Mutating an antibody Fv against a Staphylococcus phage protein

The target is a Staphylococcus phage protein, or possibly one domain of it: MKNETLVIQIQDRRYFEETDELGRNYIGYSPDLSDEQIYEAARGFWSLNPSRVFQIDRIFVVYNDRIVLEANLTGLQRIHNGRYYFTGDIINNSEYVGKNIRLNKSQNRVNYIDTLELEDRIY

The starting Fv, with VH and VL each numbered sequentially: VH: DVKLQESGGGLVQPGGSLKLSCAASGFLLNRYDMSWVRQTPEKRLEWVAYISTSGSFIYYPDTVKGRFTISRDNAKNTLYLQMNSLKEDTAMYYCARENLLSYYEDLPKVWGAGTTVTVSS VL: DIQMTQSPSSLSASLGGKVTITCKASQDVGYELAWYQHKPGKGPRLLIHYASKLYPGIPSRFSGSGSGRDYSFSISNLEPEDIATYYCLQPNDNQTFGGGTKLEIK

Here is the predicted structure of the unmutated complex.
């Protein structure tokens, strides 16, 4: 049963010294990214719980309390112990992209939030 | 040579204020998230502030929230910690550069030698 | 917040010997556990990250292991420069250090 939104909070753009498994040398957001670039920056190397994947009905990518991308979840790829990349389809013309979202401020970047409960936090 | 140098520590009365500085050399501060960590007299290490490269993301533990303010001046390559309403805050204060490591951890890797803050009457 | 319980608080051991330090997290930290060495007058030094991975340049006599909530750190072939205080760190969800272990060498 799909009843949760996966919320990925991304930070400022930072760079690795070497490329990662997706061919990226970066993580994080910058203001000039296309939707595909936001997706690529947000899709990977998270500590995800694969057993919760079946409950996820959408993905929000959030930067500085603003929803910058919405996607569907289509798959999950393991890279090493506890770290994953997701695959997904970007939602064009999202009614949510550009809106703000109230989240608890913490260093935790990955949140599973009840989809109905989350609606009350979007403004 | 990559180096961090803290300054601004000293003796301060309870309720007082103090501003710490951390000068970075050998790297551009605007490329890294930064943090402040303190060592108490009991030798415990405690994270006290975190700031992202742009300054858009700032985090504090509840013990200092509302009293401490982290800031950065990327043009001067300098990190700051404004400490107000001082109380049980006696410690050696370190600034640290956060590094992304090969297993995608974000860890304090480059540290200064520290500056001492003493709160007493 | 995640609590880190580090044991023991102090150790005394002989040169050439081996010591083991443990950290227990209040919840599963998924191998995201680091070990630091701290000497007076200097900032902490990263030794091990991701539970078991030596940071580049760190001697192989340092080692780490563990999973879930339970992590261990060992130093073999103790040398005089190993006199220090050692800390574990979990870096997620408001970084949290263990209480520290002071190592003395007889």
């Amino acid at each position: 049963m799909k009843n949760e939104t996966l919320v990925i909070q991304i930070q400022d753009r930072r760079y690795f010294e070497e490329t990662d498994e997706l061919g990226r040398n970066y993580i994080g957001y910058s203001p000039d990214l296309s939707d595909e670039q936001i997706y690529e920056a947000a899709r990977g190397f998270w500590s995800l719980n694969p057993s919760r994947v079946f409950q996820i009905d959408r993905i929000f990518v959030v930067y500085n309390d603003r929803i910058v991308l919405e996607a569907n979840l289509t798959g999950l790829q393991r890279i090493h112990n506890g770290r994953y990349y997701f695959t997904g389809d970007i939602i064009n013309n999202s009614e949510y992209v550009g809106k703000n979202i109230r989240l608890n401020k913490s260093q935790n970047r990955v949140n599973y939030i009840d989809t109905l409960e989350l609606e009350d936090r979007i403004y | 040579d990559v180096k961090l140098q803290e300054s601004g520590g000293g003796l301060v009365q309870p309720g007082g204020s103090l501003k710490l500085s951390c000068a970075a050399s050998g790297f551009l501060l605007n490329r890294y998230d930064m943090s402040w960590v303190r060592q108490t007299p009991e030798k415990r290490l405690e994270w006290v502030a975190y700031i992202s490269t742009s300054g858009s993301f700032i985090y504090y533990p509840d013990t200092v929230k509302g009293r401490f303010t982290i800031s950065r001046d990327n043009a001067k390559n300098t990190l700051y910690l404004q400490m107000n309403s001082l109380k049980e805050d006696t410690a050696m204060y370190y600034c640290a550069r956060e590094n992304l490591l090969s297993y995608y951890e974000d860890l304090p890797k480059v540290w200064g030698a520290g500056t001492t803050v003493t709160v007493s009457s | 917040d995640i609590q880190m319980t580090q044991s023991p608080s102090s150790l005394s051991a002989s040169l050439g010997g081996k010591v083991t330090i443990t950290c227990k997290a209040s919840q599963d930290v998924g191998y995201e556990l680091a070990w630091y060495q701290h000497k007076p007058g200097k900032g902490p030094r990263l030794l091990i990250h991701y539970a078991s991975k030596l940071y580049p340049g760190i001697p192989s006599r340092f080692s780490g292991s563990g999973s879930g909530r339970d992590y261990s750190f060992s130093i073999s072939n103790l040398e005089p420069e190993d006199i220090a205080t050692y800390y574990c760190l979990q870096p997620n969800d408001n970084q949290t250090f263990g209480g520290g272990t002071k190592l003395e060498i007889k």

Every structure and binding outcome described here comes from computation, not from experiment.

1. The first mutant is VH Tyr104Val, in CDR-H3, where the tyrosine lies against target Phe16, Asp20, Phe45 and His80. The mutation is predicted to be neutral, so the starting design remains the running best. Valine touches target Arg83 instead, and new hydrogen bonds elsewhere, including one from VH Tyr50 to target Arg14, may offset the loss of the ring.

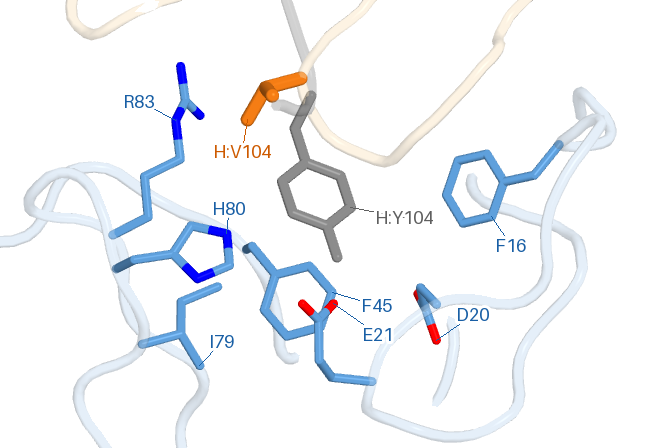
VH Tyr104Val, with the old side chain gray, the new one orange, and target residues including Phe16, Phe45, His80 and Arg83 blue. These views use one predicted model apiece and draw its polar contacts as dashes; the text counts only contacts that most of the models share.

2. VL Asp93Pro replaces a CDR-L3 aspartate that only grazes target Gln107 and Asn108. No real change in binding is expected, and the mutation is dropped. Proline makes no lasting contact, and although CDR-H3 gains hydrogen bonds to target Glu17, they bring no apparent advantage.

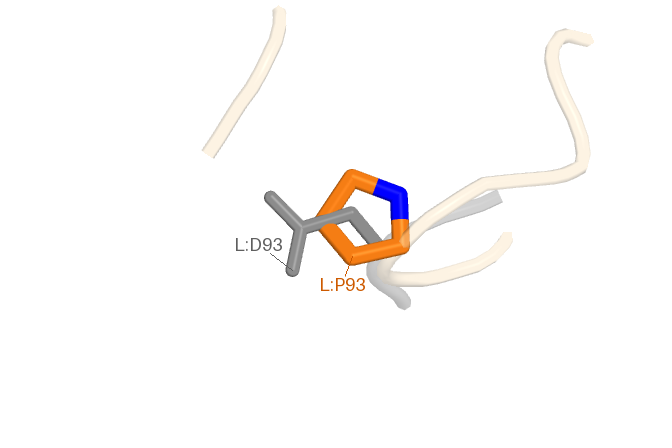
VL Asp93Pro, with the old binder overlaid on the new pose and no target residue near enough to draw.

3. VH Ser54Ala alters a CDR-H2 serine that hydrogen-bonds to target Asp12 through both backbone and side chain. The predicted effect is neutral, and serine stays. Alanine keeps the backbone bond and rests against Asp12. VH Thr53 also loses its bond to that aspartate, but the added packing may compensate.

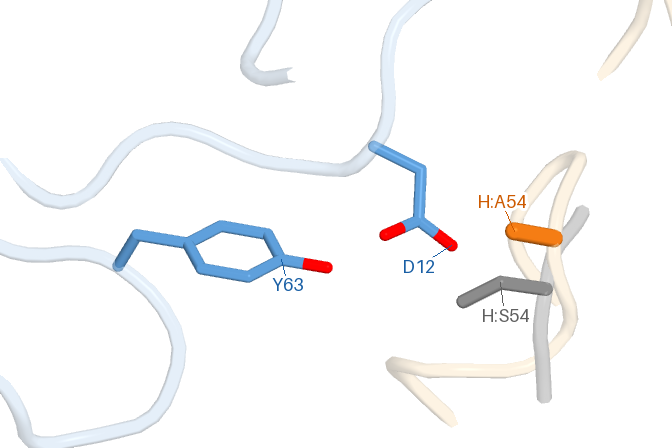
VH Ser54Ala beside target Asp12 and Tyr63.

4. In the same loop, VH Ser56Gln lengthens a residue that scarcely reaches target Asp12, Tyr63 and Asn64. This is expected to help, and the mutant becomes the running best. Glutamine forms a hydrogen bond to Asn64, probably turning a marginal contact into a useful one.

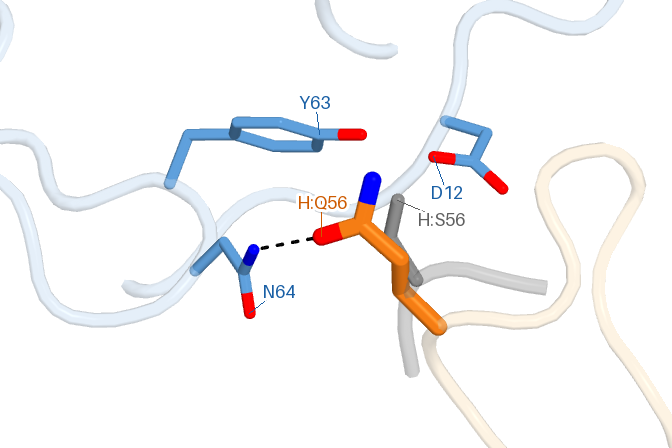
VH Ser56Gln with target Asp12, Tyr63 and Asn64.

5. VH Leu100Tyr changes a CDR-H3 leucine that sits against target Arg14 and Phe16 and shares a backbone hydrogen bond with target Glu17. The mutation is predicted to be deleterious and is rejected. The mutant cannot be placed reliably on the target, so its contacts are unknown; the rigid ring may simply be too large here.

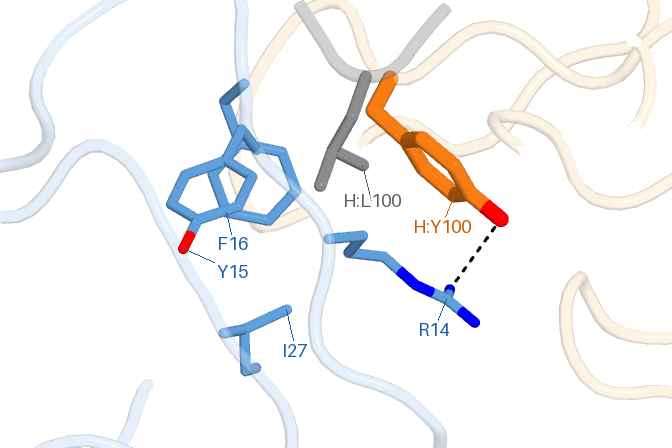
VH Leu100Tyr near target Arg14, Tyr15, Phe16 and Ile27.

6. This mutant combines VH Arg31Leu/Tyr50Asp/Tyr59Ile with VL Tyr55Gly. In the running best, VH Arg31 has no stable contact, VH Tyr50 brushes target Arg14, VH Tyr59 brushes target Gln11 and Arg109, and VL Tyr55 hydrogen-bonds to target Glu17. The set is expected to hurt badly and is discarded. No dependable pose emerges. Removing several tyrosines at once could reshape the binding surface, but no single mutation can be blamed.

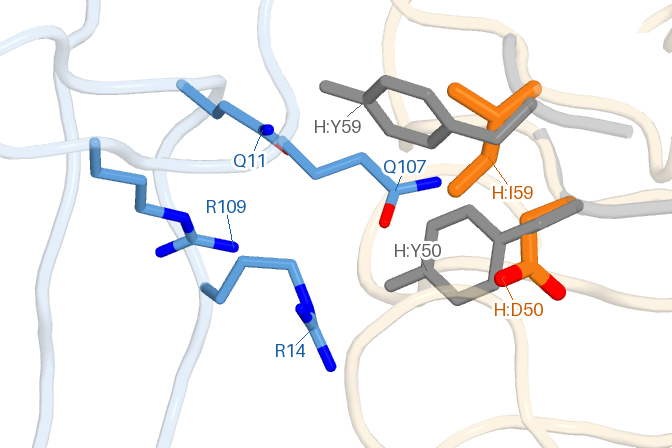
VH Tyr50Asp/Tyr59Ile with target Gln11, Arg14, Gln107 and Arg109.

7. VL Asn94Gly removes a CDR-L3 side chain that has no consistent partner on the target. Predicted binding is essentially unchanged, so asparagine is retained. Glycine only skims target Gln107, which suggests that the position contributes little at this stage.

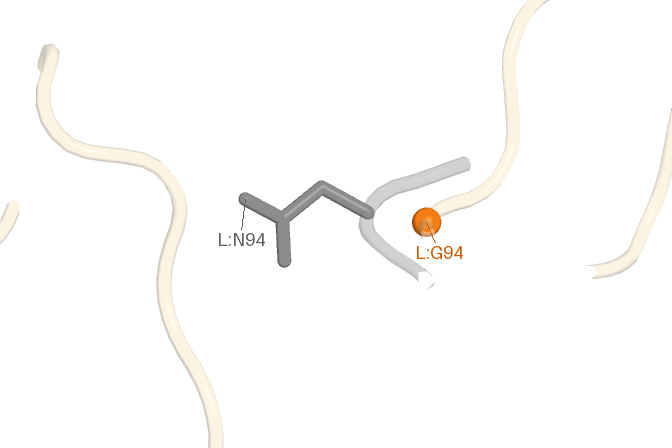
VL Asn94Gly, with no target residue close enough to show.

8. VH Phe57Gln replaces a CDR-H2 ring that rests on target Gln11, Asp12 and Tyr63. The change is expected to hurt and is not kept. Glutamine still touches Gln11 and hydrogen-bonds to the backbone of target Ile10 and Asp12, yet these bonds apparently cannot replace the broad aromatic contact.

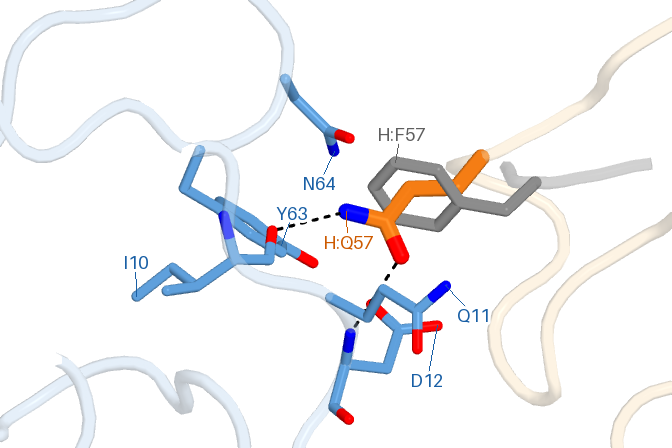
VH Phe57Gln among target Ile10, Gln11, Asp12, Tyr63 and Asn64.

9. VH Leu28Thr/Gln56Thr/Phe57Tyr comes together with VL Leu33Phe. Neither leucine steadily touches the target, while VH Gln56 bonds to target Asn64 and VH Phe57 covers target Gln11, Asp12 and Tyr63. Predicted to be beneficial, the combination becomes the running best. VH Thr56 hydrogen-bonds to Tyr63 and lies against it and Asn64. VH Tyr57 spreads over target Gln9, Ile10, Gln11, Tyr63 and Asn64, bonding to the backbone of Ile10 and Asn64, and VH Tyr59 gains a bond to Gln9. The other two new residues stay out of contact. Aromatic packing joined to hydrogen bonding in CDR-H2 is a plausible cause, although no mutation is tested alone.

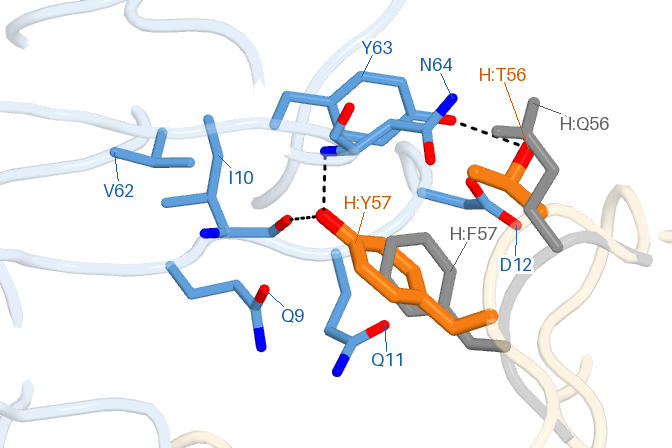
VH Gln56Thr/Phe57Tyr with target Gln9 to Asp12 and Val62 to Asn64.

10. VH Tyr50Ala truncates a CDR-H2 residue in light contact with target Gln11, Arg14, Gln107 and Arg109. The predicted effect is deleterious, so tyrosine stays. Alanine barely reaches Gln107. Some contacts appear elsewhere, but VH Thr56 loses its bond to target Tyr63, and VH Tyr57 and Tyr59 lose contacts with target Gln9. The ring may therefore help to position its neighbours.

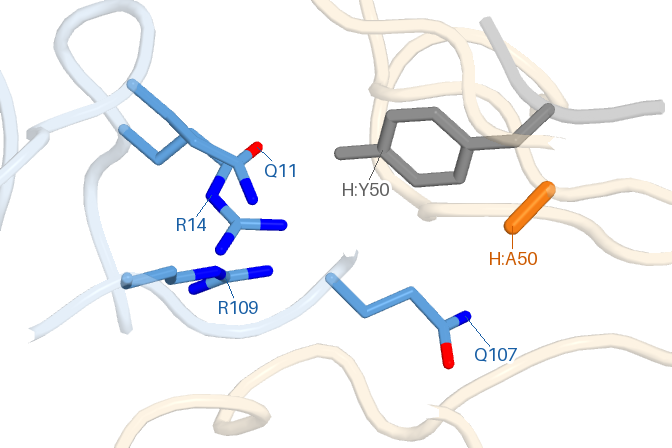
VH Tyr50Ala facing target Gln11, Arg14, Gln107 and Arg109.

11. VH Tyr50Phe/Leu100Met/Tyr103Asn is paired with VL Glu32Ser. VH Tyr50 has the light contacts just described, and VH Leu100 touches target Arg14 and Ile27. VH Tyr103 lies on target Phe45 and Ile79 and bonds to target Glu21 and Arg83, while VL Glu32 touches target Ser47 and forms a salt bridge with Arg83. Together the mutations are expected to hurt, and none is kept. Methionine preserves the leucine's packing and adds target Phe16, but asparagine retains only Phe45, and the new phenylalanine and serine have no steady partners. The lost salt bridge and the smaller side chain at VH 103 are possible causes that cannot be separated from the other changes.

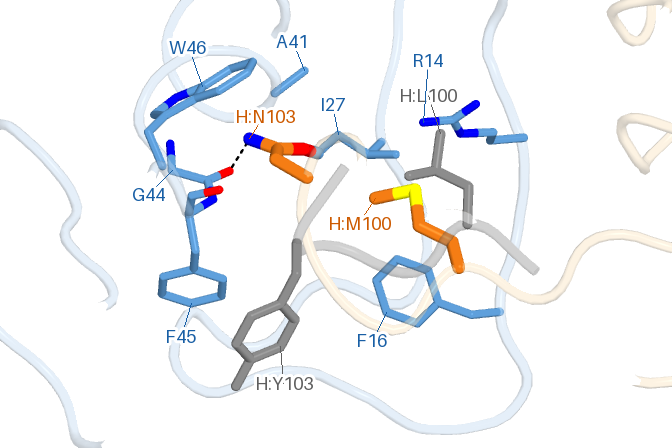
VH Leu100Met/Tyr103Asn with target residues including Arg14, Phe16, Ile27 and Phe45.

12. VL Asn92Tyr enlarges a CDR-L3 residue that just reaches target Asn108. It is predicted to be strongly beneficial and gives a new running best. Tyrosine settles against Asn108, framework residue VH Trp47 meets target Gln107, and VH Tyr50 and Tyr104 gain hydrogen bonds to target Gln11. These gains in the other chain suggest that the ring improves how the whole Fv is seated.

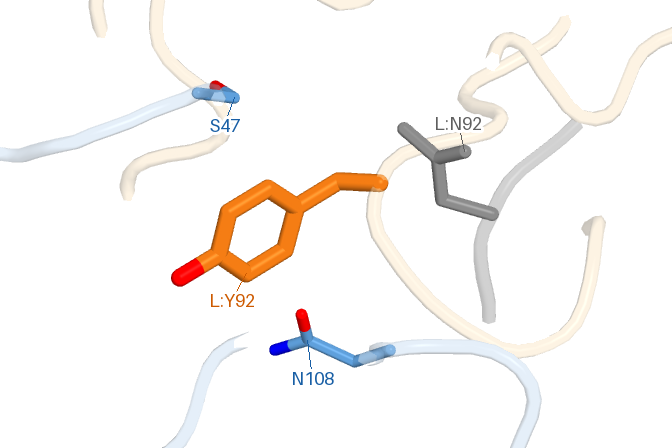
VL Asn92Tyr beside target Ser47 and Asn108.

13. VH Asp33Met/Ser54Ala/Tyr104Gly is combined with VL Tyr31Lys. VH Asp33 forms a salt bridge with target Arg14, VH Ser54 bonds to target Asp12, and VL Tyr31 rests on target Asn81 and Gly82. VH Tyr104 now lies among target Gln11, Ile27, Trp46 and Arg109. A large deleterious effect is predicted, and the running best stands. Methionine touches Arg14 without pairing its charge, alanine bonds to Asp12 through its backbone, lysine keeps only Asn81, and glycine hardly reaches the target. The lost charge pair and aromatic packing may both matter. However, Ser54Ala and Tyr104Val are each neutral in the starting design, and blame cannot be apportioned here.

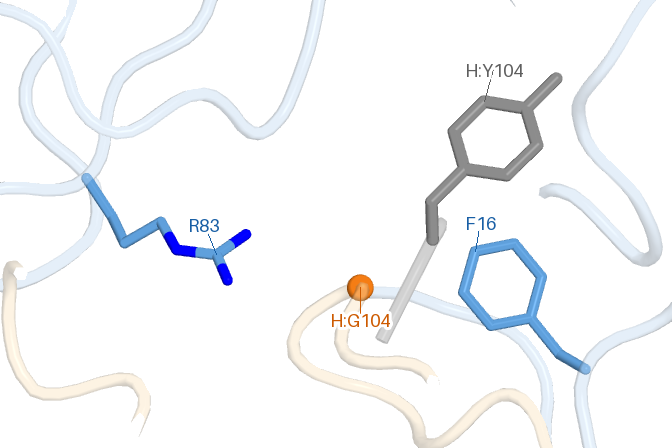
VH Tyr104Gly with target Phe16 and Arg83, the old binder overlaid on the new pose.

14. VH Tyr50Val/Tyr59Asp/Leu101Val accompanies VL Asn94Gly. VH Tyr50 now bonds to target Gln11 and Arg109, and VH Tyr59 bonds to target Gln9 while lying along target Lys105, Ser106 and Gln107. VH Leu101 grazes target Phe16 and Ile27, and VL Asn94 touches Ser106 and bonds to the Gln107 backbone. The mutations are expected to hurt severely and are set aside. There is no trustworthy pose to explain why, although the loss of VH Tyr50 may contribute, as the alanine mutant suggests.

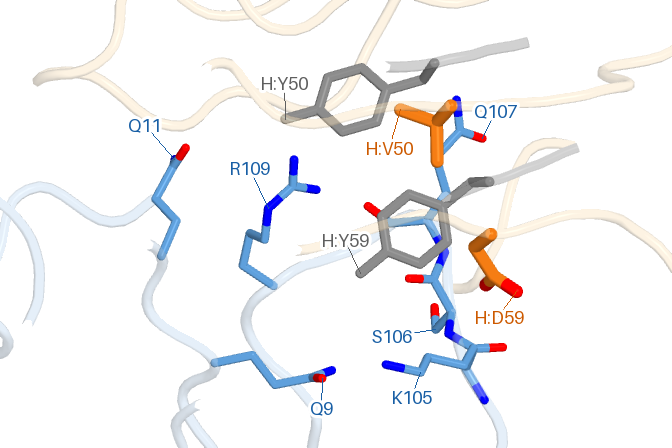
VH Tyr50Val/Tyr59Asp with target Gln9, Gln11, Lys105 to Gln107, and Arg109.

15. VH Glu105Gln removes the charge from a CDR-H3 residue in faint contact with target Arg83. The prediction is that this is deleterious, so glutamate remains. Glutamine makes the same faint contact, which does not explain the result. Weaker long-range attraction to the arginine may play a part, as may shifts elsewhere, including loss of the bond from VH Tyr50 to target Gln11.

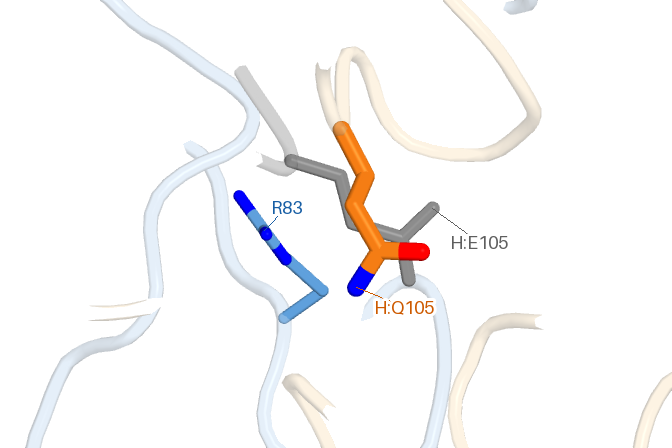
VH Glu105Gln near target Arg83.

The best design overall is mutant 12, which carries VH Leu28Thr/Ser56Thr/Phe57Tyr and VL Leu33Phe/Asn92Tyr. It is predicted to bind far better than the starting Fv, and its interface is modelled with confidence.

Its sequence is: VH: DVKLQESGGGLVQPGGSLKLSCAASGFTLNRYDMSWVRQTPEKRLEWVAYISTSGTYIYYPDTVKGRFTISRDNAKNTLYLQMNSLKEDTAMYYCARENLLSYYEDLPKVWGAGTTVTVSS VL: DIQMTQSPSSLSASLGGKVTITCKASQDVGYEFAWYQHKPGKGPRLLIHYASKLYPGIPSRFSGSGSGRDYSFSISNLEPEDIATYYCLQPYDNQTFGGGTKLEIK

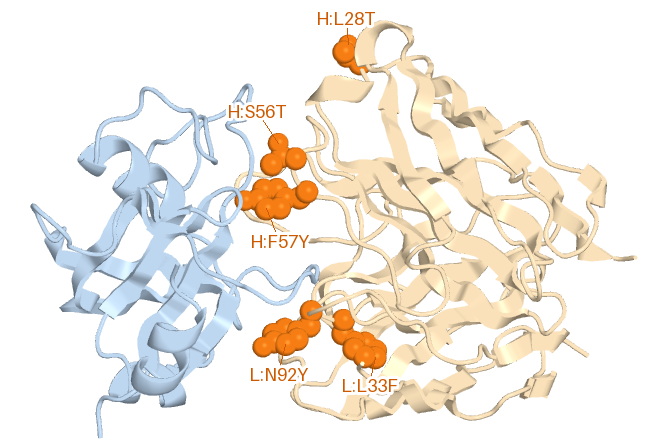
The final complex, with the target pale blue, the binder pale orange, and side chains that differ from the start as orange spheres.

Against this target, the predictions favor aromatic side chains that can also form hydrogen bonds. In CDR-H2, that means VH Tyr57 across target Gln9 to Gln11, Tyr63 and Asn64, with a polar neighbour such as threonine or glutamine at VH 56. VH Tyr50 and Tyr59 reach the target loop from Lys105 to Arg109, where VL Tyr92 against Asn108 gives the largest predicted gain. In CDR-H3, VH Leu100 and Tyr103 cover target Phe16 and Phe45, and VH Tyr104, though replaceable by valine at the start, packs extensively in the final model.

The predictions also favor acidic residues facing the target's arginines: VH Asp33 at Arg14, VH Asp106 at Arg109, and VL Glu32 at Arg83, with VH Glu105 nearby. Of these, only Glu105 is tested alone. The changes to avoid are trading the ring at VH 57 for glutamine, truncating VH Tyr50, putting tyrosine at VH 100, neutralizing VH Glu105, and removing several interface tyrosines or acids together.